Designing a minibinder against a Clostridiaceae core-binding domain

How can a small helical protein grip a surface that is both greasy and charged? This site, on a core-binding (CB) domain-containing protein from Clostridiaceae, mixes aromatic and aliphatic side chains with several lysines. A partner must cover the hydrophobic groups while leaving the charges either solvated or paired.

Target sequence: MGRCLWMKKIKDPKLFQKIKSFLTEYLPIIRRKSNNTIDAYKIAINLCLTYIKQSKNVALSEIRNEDFNQADIISFLNWLEQDRANSINTRNQRLVDIRQFCKYLMSSDILSYAEYAMIQQITKKANLKTDDIVFLSI

Starting binder, 82 residues: NDDDVLSDEELARTVRAVLRALANNDLAELRRFLATKSDAITDSTLDGIGELAEKNPDDPWLLSLGAYFGGMIEEHAARRAQ

Predicted complex (target, then binder):
Amino acid sequence: MGRCLWMKKIKDPKLFQKIKSFLTEYLPIIRRKSNNTIDAYKIAINLCLTYIKQSKNVALSEIRNEDFNQADIISFLNWLEQDRANSINTRNQRLVDIRQFCKYLMSSDILSYAEYAMIQQITKKANLKTDDIVFLSI
Amino acid sequence: NDDDVLSDEELARTVRAVLRALANNDLAELRRFLATKSDAITDSTLDGIGELAEKNPDDPWLLSLGAYFGGMIEEHAARRAQ
């Protein structure tokens, strides 16, 4: 029997297999996350894939695990703020979600340990409001 | 076999049923499908998923579900060969 030729068009099929298993097996069964939390991860991953497509001018089938790297994720977070008008709080939540996905890829032998370590170094931005600053001054 | 050639409508129904089972994480139904269908019918179903993903290039979930089903087919074929 022949094998499906469309699978050969996917440059990194294991990445996409792990996207499915993360959302439908890991998060709901192993981590016991709510449907609302899983939907938030799904949105964050979709936004990241959209950014990679746009910034690298590639099709979804051309995206590889190497596209989940520190420099591209920092650029993605800037894009969320600048082009998508995300608040700093939303940007920080997207970062948390993407770091958890990258950890799953690393534990699944898809993403290298070294690249995961670099991604974990990306920090949240401070979101200081005027009222909070007033309490800091005596 | 004539079972190996699906009409466009039969292929679309089969693809949607498989994608629904994958989206619902119904691995028991998928296991029964792999055990009871010919390899040509399962390969044709994977090709149909691929065609649907190509027609919907901004839908990452079709691509992810299709890659997952393709992986299950490869694992199932490897186990049968042992």
């Amino acid at each position: 029997m022949g094998r499906c030729l469309w699978m050969k068009k996917i440059k990194d099929p294991k990445l996409f297999q792990k996207i499915k298993s993360f959302l439908t097996e890991y998060l709901p069964i192993i981590r016991r996350k709510s449907n609302n939390t899983i939907d938030a991860y799904k949105i964050a991953i979709n936004l990241c894939l959209t950014y990679i497509k746009q910034s690298k001018n590639v099709a979804l089938s051309e995206i590889r695990n190497e596209d989940f790297n520190q420099a591209d994720i920092i650029s993605f977070l800037n894009w969320l703020e600048q082009d998508r008008a995300n608040s700093i709080n939303t940007r920080n939540q997207r970062l948390v979600d993407i770091r958890q996905f990258c950890k799953y890829l690393m534990s699944s032998d898809i993403l290298s340990y070294a690249e995961y370590a670099m991604i974990q170094q990306i920090t949240k931005k401070a979101n200081l409001k005027t009222d909070d600053i007033v309490f800091l001054s005596i | 076999n004539d079972d190996d050639v699906l009409s466009d409508e039969e292929l679309a129904r089969t693809v949607r049923a498989v994608l629904r089972a994958l989206a619902n994480n119904d691995l028991a139904e998928l296991r029964r499908f792999l055990a009871t269908k010919s390899d040509a019918i399962t390969d044709s179903t994977l090709d149909g998923i691929g065609e649907l993903a190509e027609k919907n290039p901004d839908d990452p979930w079709l691509l992810s579900l299709g890659a997952y089903f393709g992986g299950m087919i490869e694992e199932h074929a490897a186990r049968r060969a042992q």

Every structure and binding outcome here comes from a prediction model, with no assay behind it. All substitutions are in the binder, and each design is built on and compared with the parent sequence, the best so far.

1. Problem: What follows from A40L in helix 3 together with A67V in helix 4? Solution: The modelled interface deteriorates sharply, leaving no reliable pose. Binder A40 has no stable contact, but A67 rests on target F16 and hydrogen-bonds through its backbone to target Q17. Branched valine may fit poorly there.

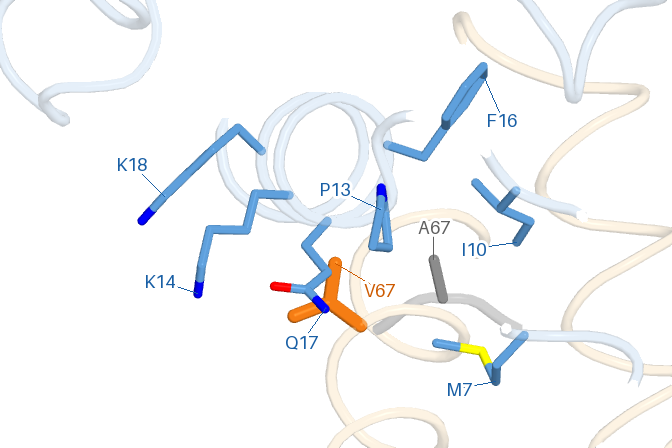
A67V on the parent's pose near target F16 and Q17, with the old side chain gray, the new orange and target residues blue. In every panel, a dashed line is a polar contact in that particular model; some don't hold up in repeat predictions, and the text doesn't count them.

2. Problem: How does the binder respond to P57H in a loop and G66A in helix 4? Solution: It is far inferior by the score and cannot be placed with confidence. Binder P57 only grazes target K53 and L60, and G66 target W6 and M7. Such light contacts explain little; proline may shape the loop, or glycine allow close approach.

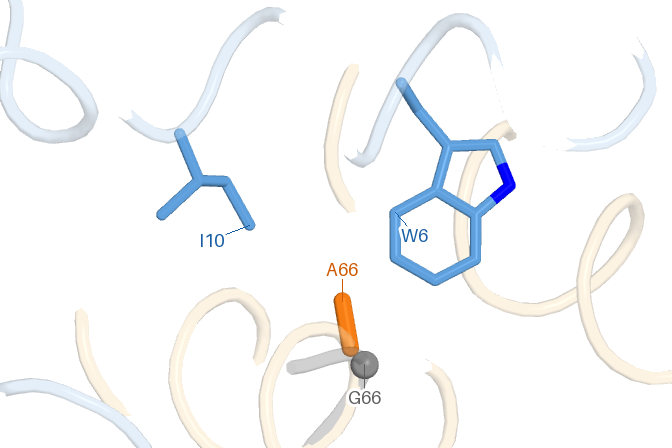
G66A beside target W6 and I10.

3. Problem: What do A67K and G70A, both in helix 4, do? Solution: They are predicted to diminish binding greatly, and the pose becomes uncertain. Binder A67 lies against target F16 and G70 brushes target M7, so added bulk may hold the helix away.

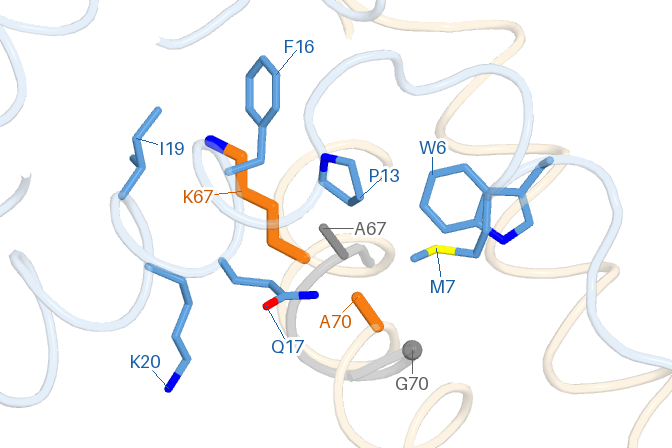
A67K and G70A on the parent's pose, near target M7, F16 and Q17.

4. Problem: What if methionine enters helix 3 and the loop after it, as D39M and P57M? Solution: The result is far inferior, with no dependable model of the complex. Binder D39 has no lasting contact and P57 only skims the target, so an effect on the binder's own shape is plausible.

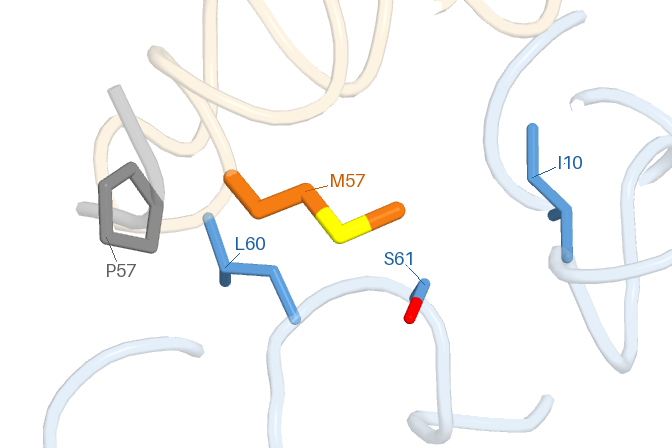
P57M on the parent's pose, near target L60 and S61.

5. Problem: How do D43Q in helix 3 and S64F in helix 4 fare? Solution: They are predicted to boost binding, and this becomes the parent sequence. Where binder S64 packs against target I19, phenylalanine also reaches target F16, K20, L23 and L49. Q43, like the aspartate, only brushes the target's N-terminus. Covering more hydrophobic surface may help, but neither substitution is tested alone.

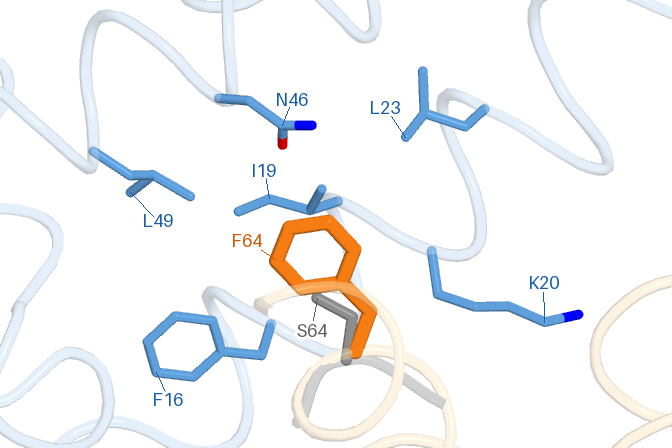
S64F among target F16, I19, K20, L23 and L49.

6. Problem: What comes of L22Q in helix 1 with L63W in helix 4? Solution: Predicted binding falls steeply. Binder W63 keeps leucine's contacts with target W6, I10, F16 and L60 and adds target S61. However, the hydrogen bonds to target K20 from the backbone of binder 22 and from binder N25 both disappear, which may outweigh the extra contact.

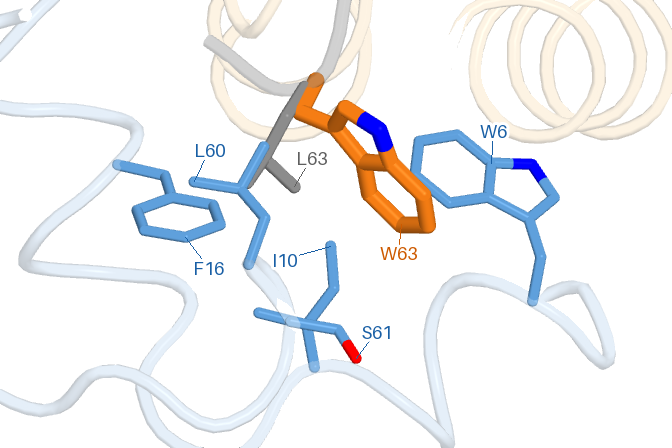
L63W among target W6, I10, F16, L60 and S61.

7. Problem: What happens on shortening two side chains, with E54D in helix 3 and L62V in helix 4? Solution: The modelled interface deteriorates severely and the pose changes. Binder E54 lies on target W6 and forms a salt bridge with target K9, whereas D54 pairs with target K53. V62 loses leucine's faint touch on target W6. Keeping the charge does not preserve the arrangement here.

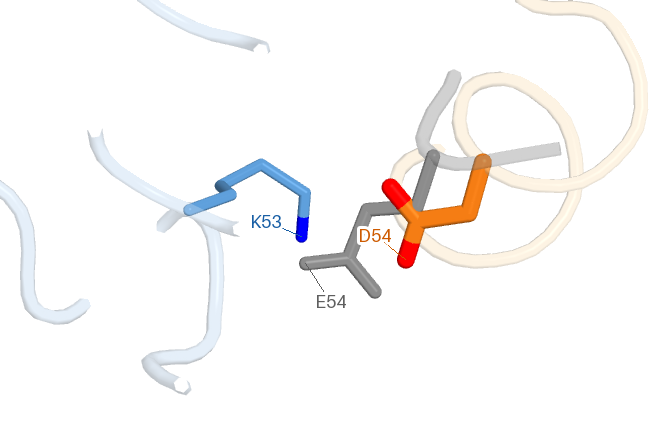
E54D near target K53, with the old binder laid onto the new pose.

8. Problem: Where does L22Y lead when combined with W61N in helix 4? Solution: The design is far inferior by the score, with no credible pose. In the parent sequence, binder L22 bonds to target K20 through its backbone, and W61 lightly touches target L23 and T24. Either side chain may support the binder more than these contacts reveal.

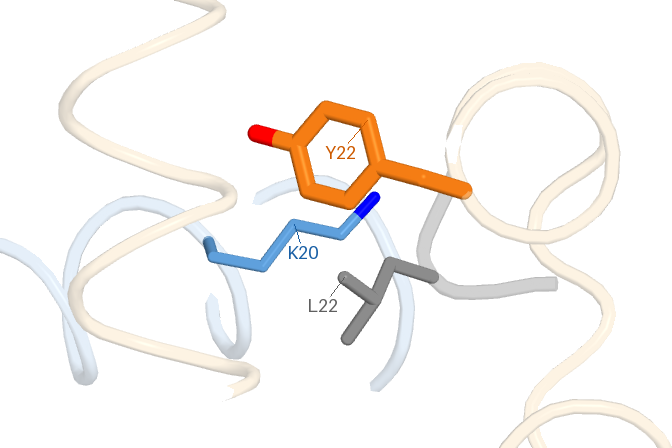
L22Y beside target K20.

9. Problem: What is the effect of E54L with Y68H in helix 4? Solution: The pair is predicted to diminish binding markedly. Binder L54 still covers target W6 but cannot form the salt bridge to target K9. H68 hydrogen-bonds to target K20, but gives up tyrosine's bond to target E25 and its packing on target Q17. Lost polar partners probably contribute.

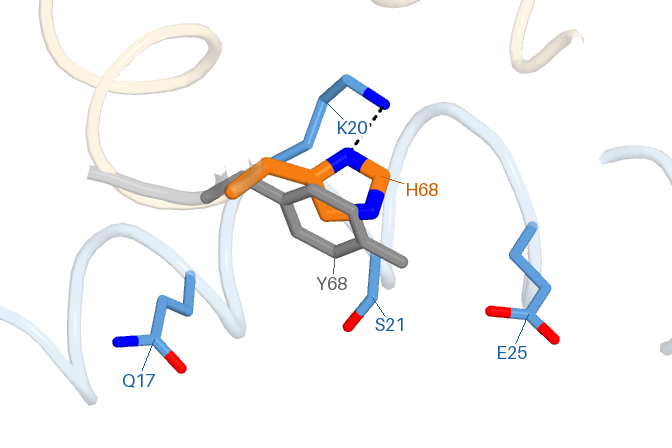
Y68H near target Q17, K20 and E25.

10. Problem: How do the neighbouring substitutions L63A and F64Y work together? Solution: The modelled interface deteriorates greatly. Binder A63 retains target F16 but no longer reaches target W6, I10 or L60. Y64 gains a hydrogen bond to target N46 and loses target L23. The new bond apparently cannot repay the lost hydrophobic packing.

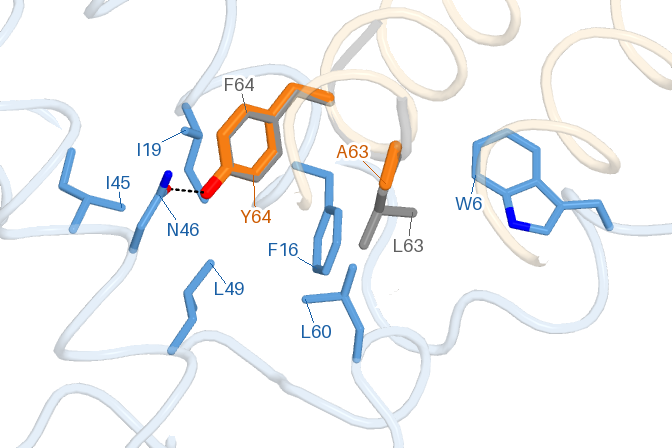
F64Y and L63A among target W6, F16, I19, N46 and L60.

11. Problem: What about G50V and E54Q, both in helix 3? Solution: A large drop in binding is predicted. Binder V50 presses on target W6, which glycine only brushes, while Q54 keeps neither target W6 nor K9. Binder A53 also leaves target W6. Valine may displace its neighbours, and neutral glutamine cannot form a salt bridge.

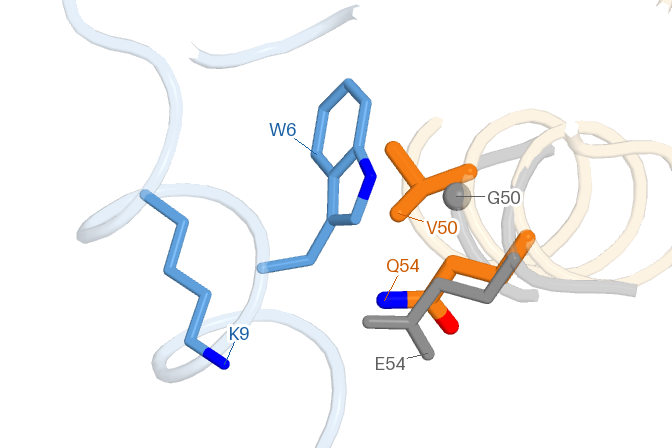
E54Q and G50V near target W6 and K9.

12. Problem: How does isoleucine serve in L22I and the loop substitution D58I? Solution: This design is far inferior, and its placement is unresolved. Binder D58 forms a salt bridge with target K53, which isoleucine cannot supply. Branching at binder 22 might also disturb its backbone bond to target K20.

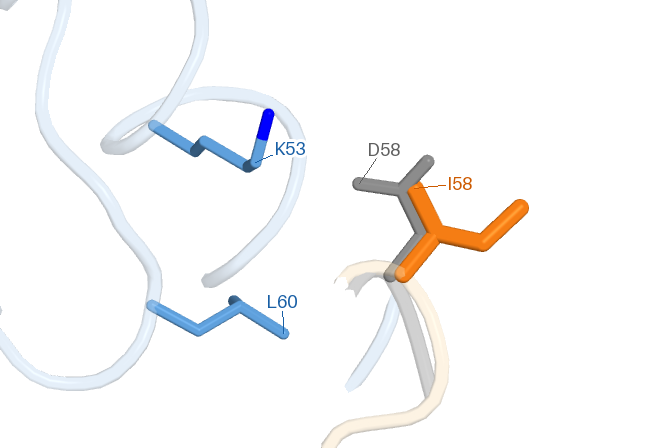
D58I on the parent's pose, near target K53 and L60.

13. Problem: What results from keeping two positions hydrophobic, with L22M and L63V? Solution: These are predicted to diminish binding substantially. Binder M22 loses the backbone bond to target K20, and V63 holds target F16 and L60 but falls short of W6 and I10. Shape seems to matter as well as hydrophobicity.

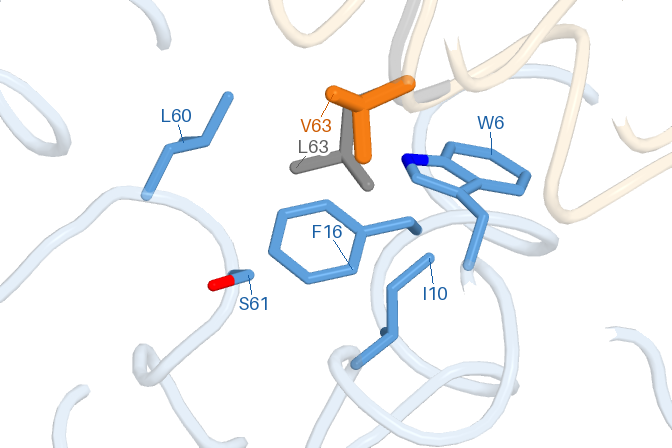
L63V among target W6, I10, F16 and L60.

14. Problem: What do the loop substitution D59E and A67G bring? Solution: The modelled interface deteriorates drastically, and no trustworthy pose emerges. Binder D59 only grazes target L60, while A67 makes the backbone bond to target Q17. Glycine may loosen the helix there; given designs 1 and 3, alanine appears well suited.

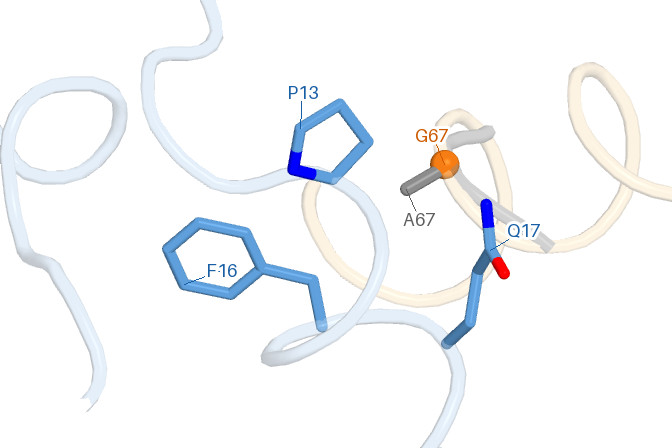
A67G on the parent's pose, near target P13, F16 and Q17.

15. Problem: How does Q43L combine with G71N in helix 4? Solution: The combination is far inferior by the score. Binder L43 settles on target M1 and N71 on target Q17, both previously faint contacts. Yet the backbone bonds from binder L22 to target K20 and binder A67 to target Q17 vanish, suggesting that the added bulk shifts the binder.

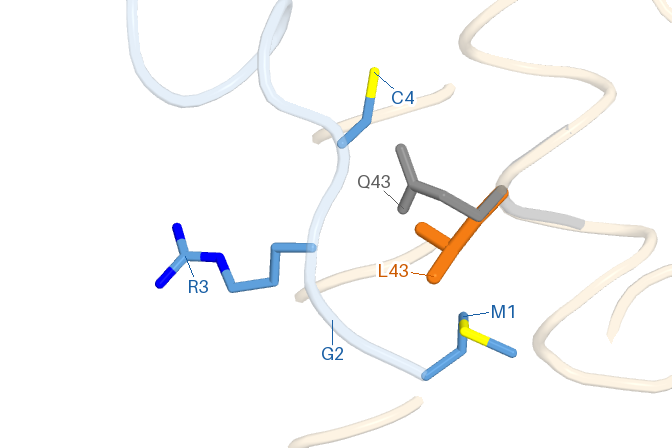
Q43L near target M1, G2, R3 and C4, with the old binder laid onto the new pose.

16. Problem: What follows from enlarging residues in helices 3 and 4, with A53V and F64W? Solution: Predicted binding drops heavily. Binder V53 stays on target W6. W64 adds target K42, I45 and N46 but leaves K20, and binder L63 loses target W6. The larger ring may lever its neighbour out of place.

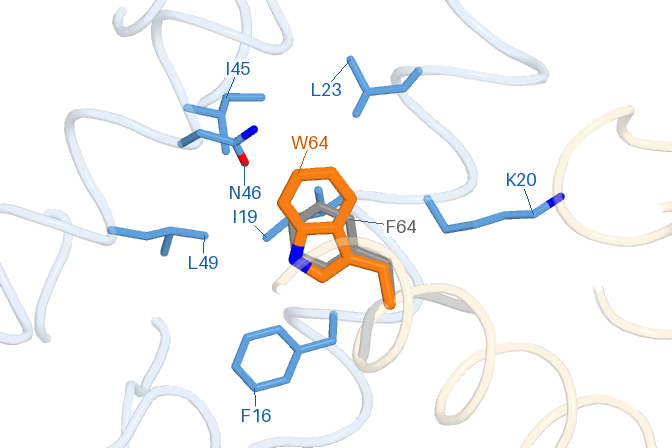
F64W among target F16, I19, L23, I45, N46 and L49.

17. Problem: What does A23F in helix 1 do alongside E54I? Solution: The modelled interface deteriorates sharply. Binder F23 merely trades a light touch on target T24 for one on target K42. I54 loses target W6 and K9, and the backbone bonds to target K20 and Q17 also go. As with the other replacements of E54, the K9 salt bridge is missing.

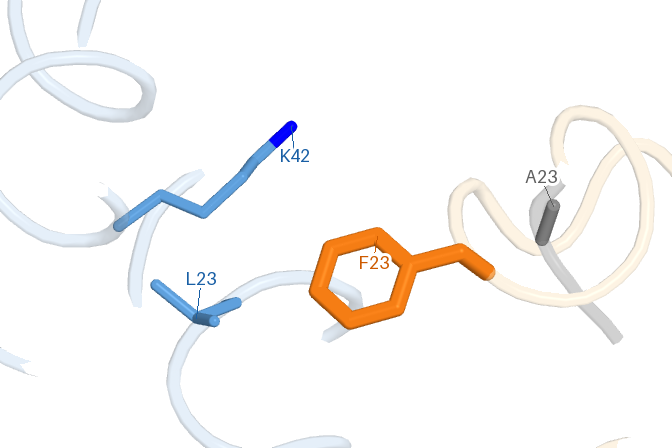
A23F near target L23 and K42.

18. Problem: What happens with F64S and A77R, both in helix 4? Solution: The design is superior by the score and becomes the parent sequence. Binder S64 packs only on target F16 and I19, but binder P60 gains target N46 and L49, and W61 gains target K20. R77, where alanine has no stable contact, lies against target R3 despite their like charges. Serine may let its neighbours settle closer, though the credit cannot be divided.

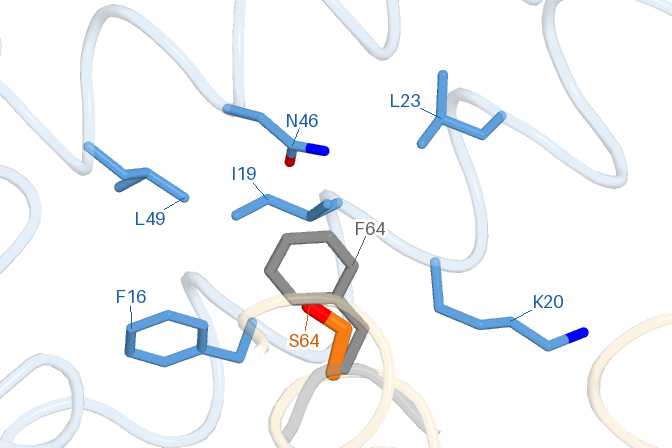
F64S among target F16, I19, K20, N46 and L49.

19. Problem: How do D47M in helix 3 and E74D in helix 4 fare? Solution: Predicted binding is essentially unchanged, so the parent sequence stays. Binder M47 packs against target C4, and D74 forms a salt bridge with target R3, both firmer contacts than before. This exposed end of the target may offer little reward.

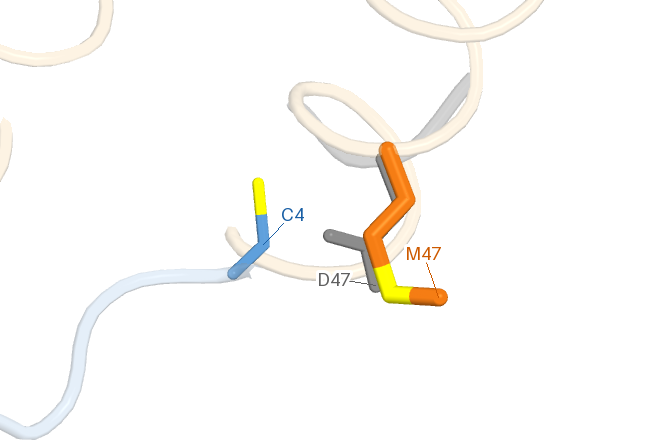
D47M beside target C4.

Design 18 is the best overall, with a confidently modelled interface and far better predicted binding than the start. It carries D43Q and A77R, with position 64 back to serine.

Final sequence: NDDDVLSDEELARTVRAVLRALANNDLAELRRFLATKSDAITQSTLDGIGELAEKNPDDPWLLSLGAYFGGMIEEHRARRAQ

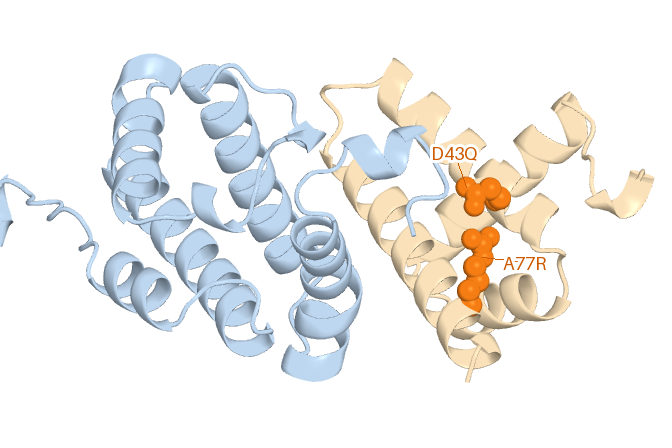
The final complex, with the target pale blue, the binder pale orange and side chains that differ from the start as orange spheres.

What does this target want? Since substitutions come in pairs, each preference is an inference. The predictions favor a hydrophobic centre built on helix 4, with binder L63 spanning target W6, I10, F16 and L60, flanked by binder P60 and W61. Binder L46 and A53 cover target C4, M7 and W6. Position 64 accommodates serine or phenylalanine, while tyrosine and tryptophan appear only in inferior designs.

Around that centre, the predictions favor glutamate at binder 54 for target K9 and aspartate at binder 58 for target K53. Target K20 takes hydrogen bonds from binder N25 and the L22 backbone, and packing from binder L65 and Y68. Alanine at binder 67 maintains the backbone bond to target Q17. The models suggest avoiding bulk at binder glycines 50, 66, 70 and 71, replacement of L22, P57 or L63, and new contacts that cost an established hydrogen bond or salt bridge.